Designing a minibinder against ThiS

The starting design is an 85-residue minibinder that lays its strands against the strands and loops of sulfur carrier protein ThiS from Streptomyces.

The target sequence: MNVPLNVPPVNTPAADAPPAAGPQVRVSVNGEPRGIAPGTTLDVLVTGFTSAPSGVAAAVNETVVPRGFWPRTALADGDRVEILTAVQGG

The starting binder: SPKYYLIRKNGKVVGIYNDDEGDYIGPPINLDLSPLIKEIKKRVKKIKGKDKTIKFTYKLKSGTIVDVEIEEKNNRVKVILELNQ

Folding the sequences together gives this model.
Amino acid sequence: MNVPLNVPPVNTPAADAPPAAGPQVRVSVNGEPRGIAPGTTLDVLVTGFTSAPSGVAAAVNETVVPRGFWPRTALADGDRVEILTAVQGG
Amino acid sequence: SPKYYLIRKNGKVVGIYNDDEGDYIGPPINLDLSPLIKEIKKRVKKIKGKDKTIKFTYKLKSGTIVDVEIEEKNNRVKVILELNQ
Repeated sequence: MNVPLNVPPVNTPAADAPPAAGPQVRVSVNGEPRGIAPGTTLDVLVTGFTSAPSGVAAAVNETVVPRGFWPRTALADGDRVEILTAVQGG
Repeated sequence: SPKYYLIRKNGKVVGIYNDDEGDYIGPPINLDLSPLIKEIKKRVKKIKGKDKTIKFTYKLKSGTIVDVEIEEKNNRVKVILELNQ
């Protein structure tokens, strides 16, 4: 018998693109704009882009970032990220 | 000597070559870049520690024209190859 008072509208994102809640960092990934949370690192971005276990390379602003540096590479507003997958997946 | 060669076509990154590991990530390009890579290494030696950018054009045996940019900064070398075919 409790009445839900002042239930705010659900702001859970729907289908097409996940909106980032709160302040956003705007980057491009392979030429497509993306909003990401502040402090997002390159490894997180790559994992959200592809599930390929190997054969992935990344560059930020035309500088290659070695895979071991991805977790330490925070993305900034205006960064241009290129994510390349090898090869023969198809 | 340079580790990474960023390969572009029509202004878009299409491949990355890591010369230290011999790894190429990207679609097959079916081009023999070995002579160009040797020329790039020679030019990089000339600019060591000078924080310089070199740009030149190189014609592969296939006839493909490659616009090359080499930037040396803080003893790190960035190489961009723009394929014009």

Binder Ile16 and Ile25 share a largely nonpolar patch around target Ala57 and Leu84, while binder Val13 meets target Glu82 and Leu84. Binder Tyr4 rests on target Val64 and Pro66. Target Glu62 forms a salt bridge with binder Arg8 and touches binder Leu6, Lys78 and Ile80. All structures and binding outcomes here are computed rather than measured. Each candidate carries replacements in the binder and is compared with the incumbent, the best design so far.

What does glutamate in place of Leu6 do? It is predicted to be severely damaging. Leucine sits against target Glu62, whereas the candidate has no reliable modelled pose. Putting one negative charge beside another probably causes repulsion.

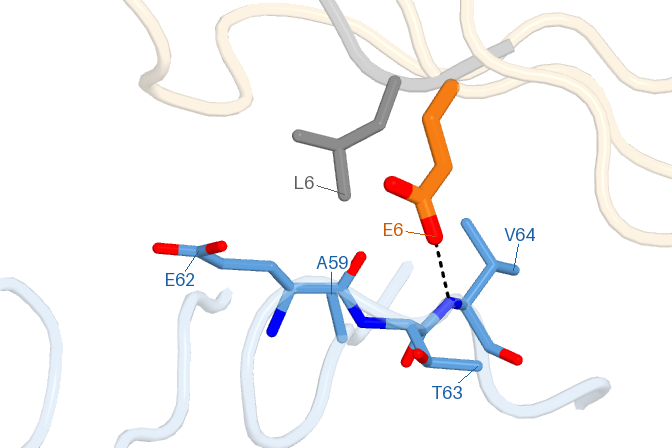
Glutamate in place of Leu6 near target Glu62 and Val64, with the old side chain gray, the new one orange and target residues blue. In every panel, a dashed line is a polar contact in that particular model; a bond that most other predictions lack is treated as absent in the text.

How about serine in place of Tyr4, lysine in place of Leu6, phenylalanine in place of Arg8 and proline in place of Gly15? This candidate scores far below the incumbent, and its placement is uncertain. It gives up the tyrosine ring and the salt-bridging arginine, and puts proline in a strand where glycine grazes target Leu84. Any of the replacements could be responsible.

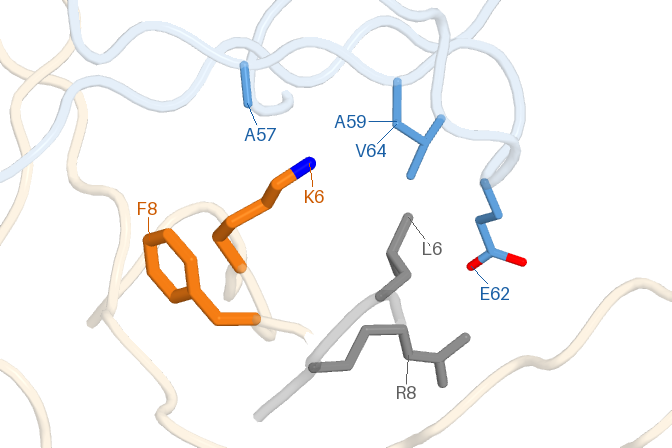
Lysine and phenylalanine in place of Leu6 and Arg8, overlaid on the incumbent's pose near target Glu62 and Val64.

What happens with isoleucine in place of Val13, phenylalanine in place of Tyr17, valine in place of Gly26 and aspartate in place of binder Ser62? Predicted binding is greatly diminished, with no dependable pose. Val13 touches the target and Gly26 skims its Thr85 and Val87, so added bulk may crowd the interface. The other two lack steady contacts but cannot be ruled out.

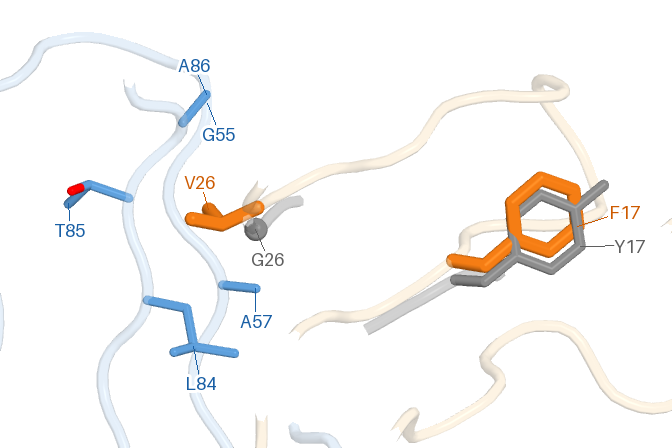
Valine and phenylalanine in place of Gly26 and Tyr17, with target Leu84, Thr85 and Ala86.

How does tryptophan in place of Tyr4 fare? The candidate is predicted to bind worse. Tyrosine's seat on target Val64 and Pro66 gives way to an uncertain pose, perhaps because the larger ring fits less neatly.

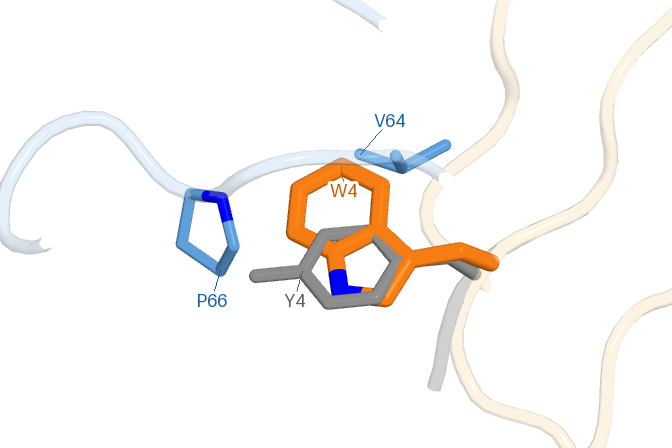
Tryptophan in place of Tyr4, beside target Val64 and Pro66.

And methionine in place of Tyr4? This is predicted to be strongly deleterious, again without a convincing pose. A flexible nonpolar chain seems a poor substitute for a flat ring against target Val64 and Pro66.

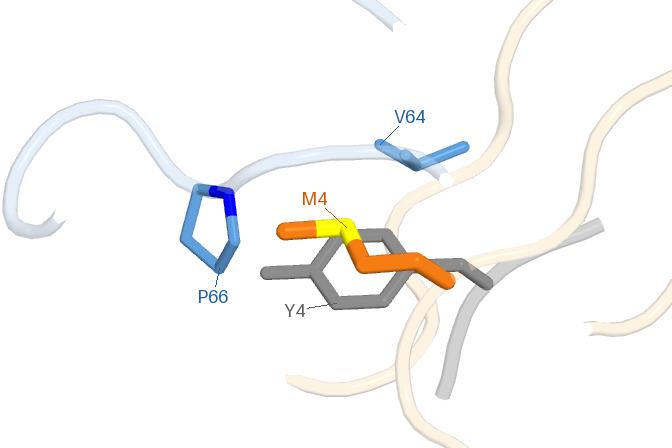
Methionine in place of Tyr4, beside target Val64 and Pro66.

What comes of phenylalanine in place of Leu6? It scores far below the incumbent and cannot be placed reliably. Together with the glutamate result, this suggests that the space beside target Glu62 suits both leucine's size and its nonpolar character.

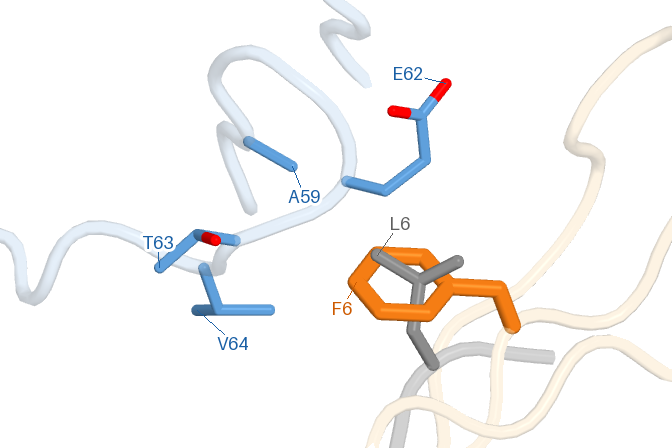
Phenylalanine in place of Leu6, near target Ala59, Glu62 and Val64.

What about arginine in place of Lys78? It is predicted to boost binding, and the candidate becomes the incumbent. Lysine touches target Glu62 and Thr63; arginine keeps Thr63 and trades the Glu62 contact for a hydrogen bond to the backbone of target Asn61. Its broad tip, rich in hydrogen bond donors, may suit this loop. Meanwhile, binder Leu6 gains contact with target Val64, and binder Val13 loses target Leu84.

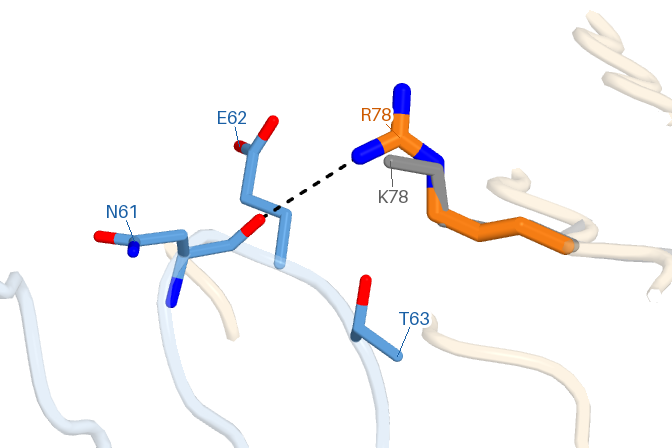
Arginine in place of Lys78, with target Asn61, Glu62 and Thr63.

What follows from lysine in place of Arg8, tyrosine in place of Ile16, histidine in place of Ile25 and valine in place of Ile80? The candidate is predicted to bind much worse and has no trustworthy pose. More polar rings may sit badly on target Ala57 and Leu84, but two partners of target Glu62 change too, leaving the cause open.

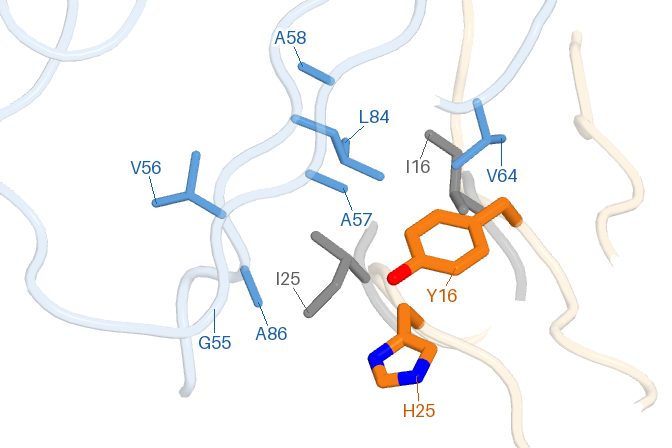
Tyrosine and histidine in place of Ile16 and Ile25, with target Ala57, Val64 and Leu84.

What does asparagine in place of Arg8 do? It is predicted to diminish binding sharply, leaving the pose in doubt. Short, neutral asparagine cannot form the salt bridge to target Glu62, which suggests that this pairing matters.

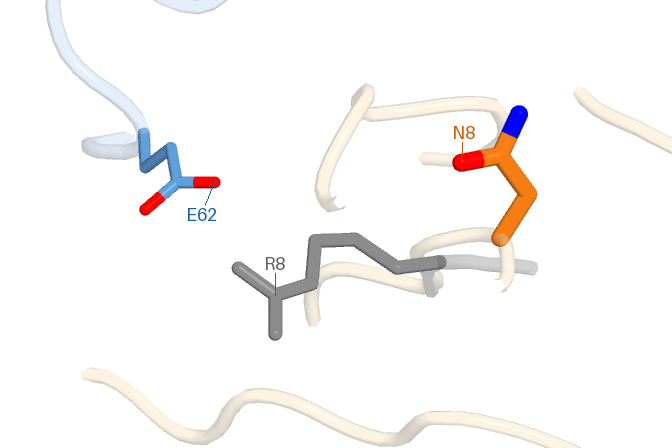
Asparagine in place of Arg8, overlaid on the incumbent's pose beside target Glu62.

How about tryptophan in place of Val13, isoleucine in place of Pro28, threonine in place of Arg78 and glutamate in place of Ile80? The set is predicted to be highly damaging, and no clear pose emerges. Plausible costs include bulk against target Glu82, lost reach toward target Asn61 and an acid beside target Glu62, though none is isolated. Binder Pro28 has no steady contact to lose.

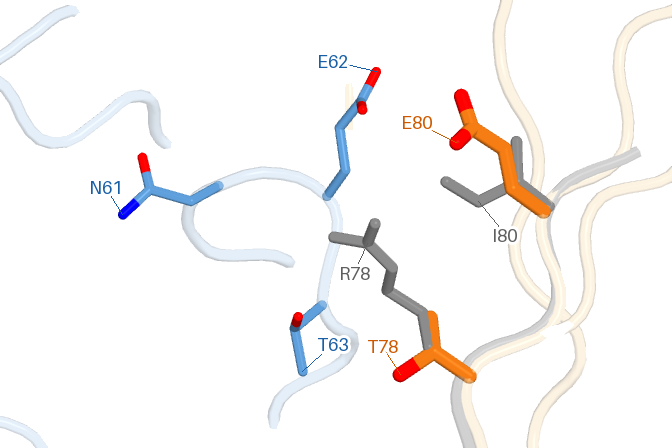
Threonine and glutamate in place of Arg78 and Ile80, overlaid on the incumbent's pose near target Asn61, Glu62 and Thr63.

How does arginine in place of Tyr4 fare? It scores far below the incumbent. Yet arginine still touches target Val64 and Pro66, while binder Val13 regains target Leu84 and binder Ile16 adds target Ala58. The contacts do not explain the drop, although holding a charge against nonpolar residues may be costly.

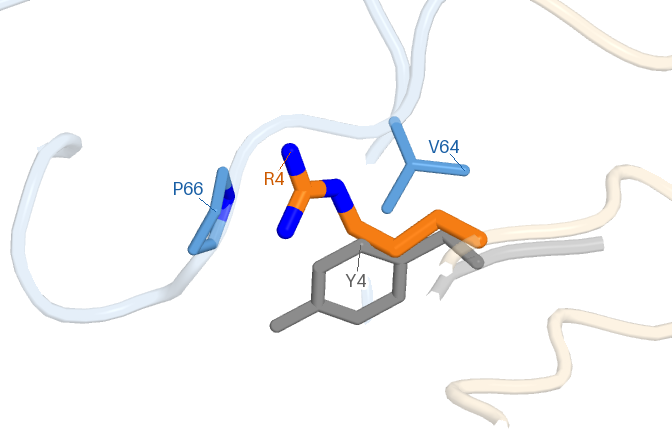
Arginine in place of Tyr4, beside target Val64 and Pro66.

What about glutamate in place of Asp23? This is predicted to be advantageous and is carried forward alongside Arg78. Aspartate has no steady contact, whereas the longer glutamate just reaches target Gly55, and binder Ile16 picks up target Ala58. A subtle change in seating may contribute.

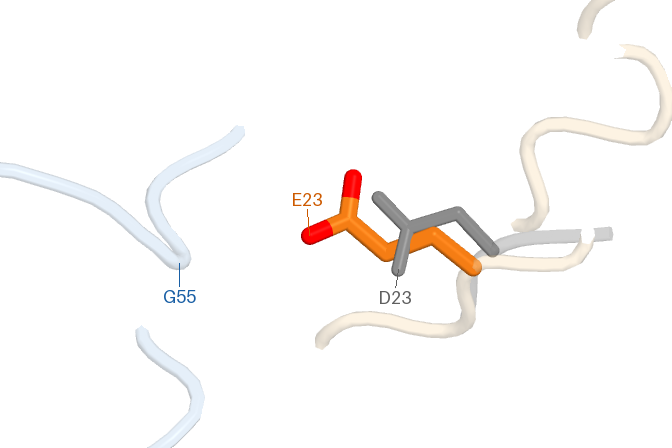
Glutamate in place of Asp23, near target Gly55.

What happens with phenylalanine in place of Tyr5, aspartate in place of Gly22, asparagine in place of Pro27 and isoleucine in place of Leu83? The candidate is predicted to bind better, so all four enter the incumbent. None of the old residues steadily touches the target, and among the new ones only Asn27 brushes it, at Val87. These contacts explain little, and no single replacement can take the credit.

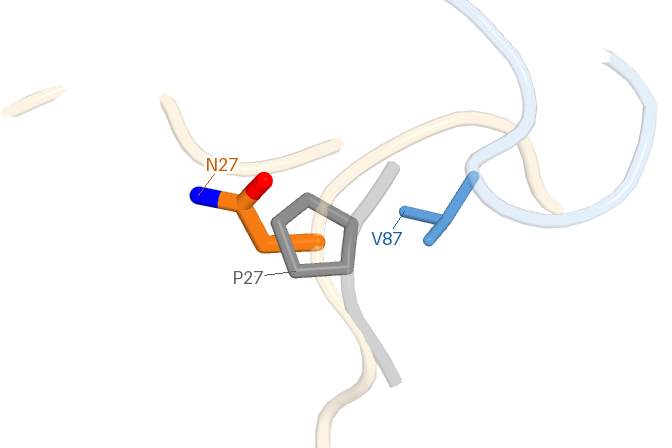
Asparagine in place of Pro27, near target Val87.

And glutamate in place of Pro35? It is predicted to be roughly neutral, and the incumbent keeps proline. Neither residue makes steady target contact from this helix position, which fits the outcome.

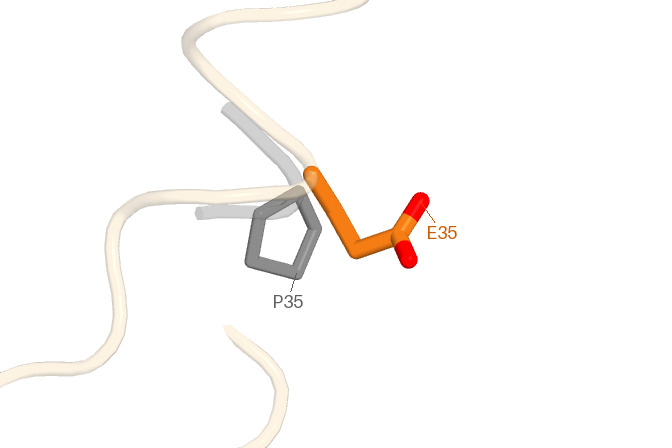
Glutamate in place of Pro35, with no target residue close enough to draw.

What comes of serine in place of Tyr4, alanine in place of Val13, serine in place of Ile25 and glutamate in place of Arg78? Together they are predicted to be very deleterious, with no reliable pose. In the incumbent, Ile25 now spans target Gly55, Val56, Ala57, Leu84 and Thr85, while Arg78 touches target Thr63 without its earlier hydrogen bond. Smaller side chains and a reversed charge could each hurt, but their effects cannot be separated.

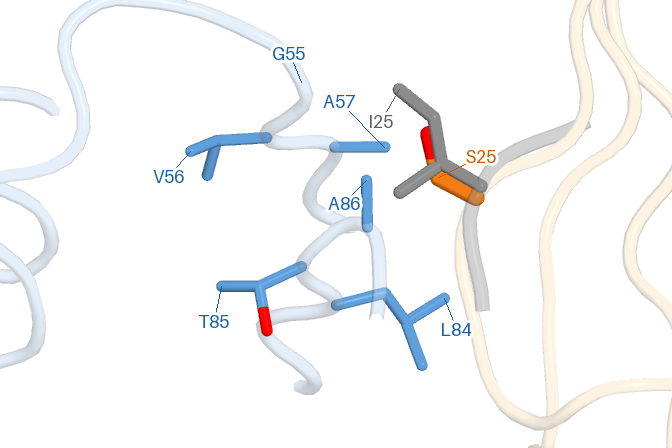
Serine in place of Ile25, overlaid on the incumbent's pose near target Val56, Ala57, Leu84 and Thr85.

What does tryptophan in place of Tyr4 do in the current incumbent? It is again predicted to bind worse. This time the ring is modelled against target Val64 and Pro66, just as tyrosine is, so the contacts alone give no reason. Tryptophan's milder penalty than methionine's or arginine's suggests that being aromatic partly meets the need.

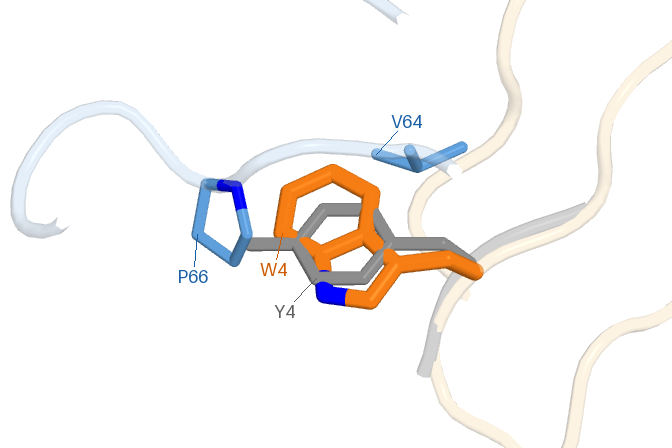
Tryptophan in place of Tyr4, with target Val64 and Pro66.

The best design overall carries Phe5, Asp22, Glu23, Asn27, Arg78 and Ile83. It is predicted to bind far better than the start, with a confidently modelled interface.

Its sequence: SPKYFLIRKNGKVVGIYNDDEDEYIGNPINLDLSPLIKEIKKRVKKIKGKDKTIKFTYKLKSGTIVDVEIEEKNNRVRVILEINQ

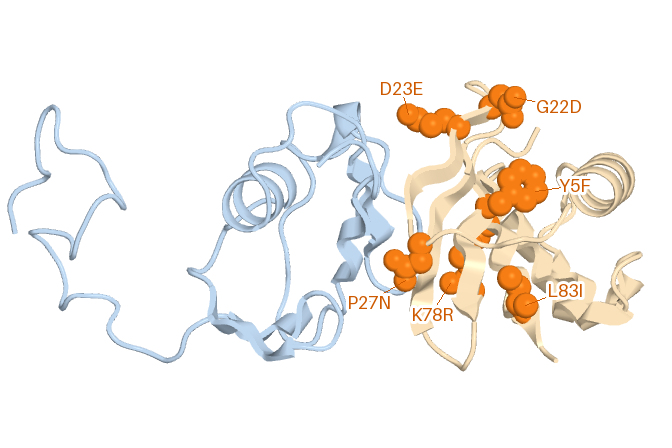
The final complex, with the target pale blue, the binder pale orange and side chains that differ from the start as orange spheres.

Against ThiS, the predictions favor a binder that surrounds target Glu62 with a salt-bridging Arg8 and nonpolar Leu6 and Ile80, with Leu6 also reaching target Val64. They prefer arginine to lysine at binder position 78, beside target Thr63, and tyrosine to every alternative tried at position 4, over target Val64 and Pro66. Binder Ile16 and Ile25 cover the patch around target Ala57 and Leu84, and binder Val13 meets target Glu82. Branched nonpolar side chains appear to suit these three positions, although they are changed only in groups.

The predictions disfavor an acid or a bulky ring at binder position 6, losing the salt bridge at position 8, and a flexible or charged chain at position 4. They favor keeping that central set intact and seeking gains at and beyond the rim of the interface.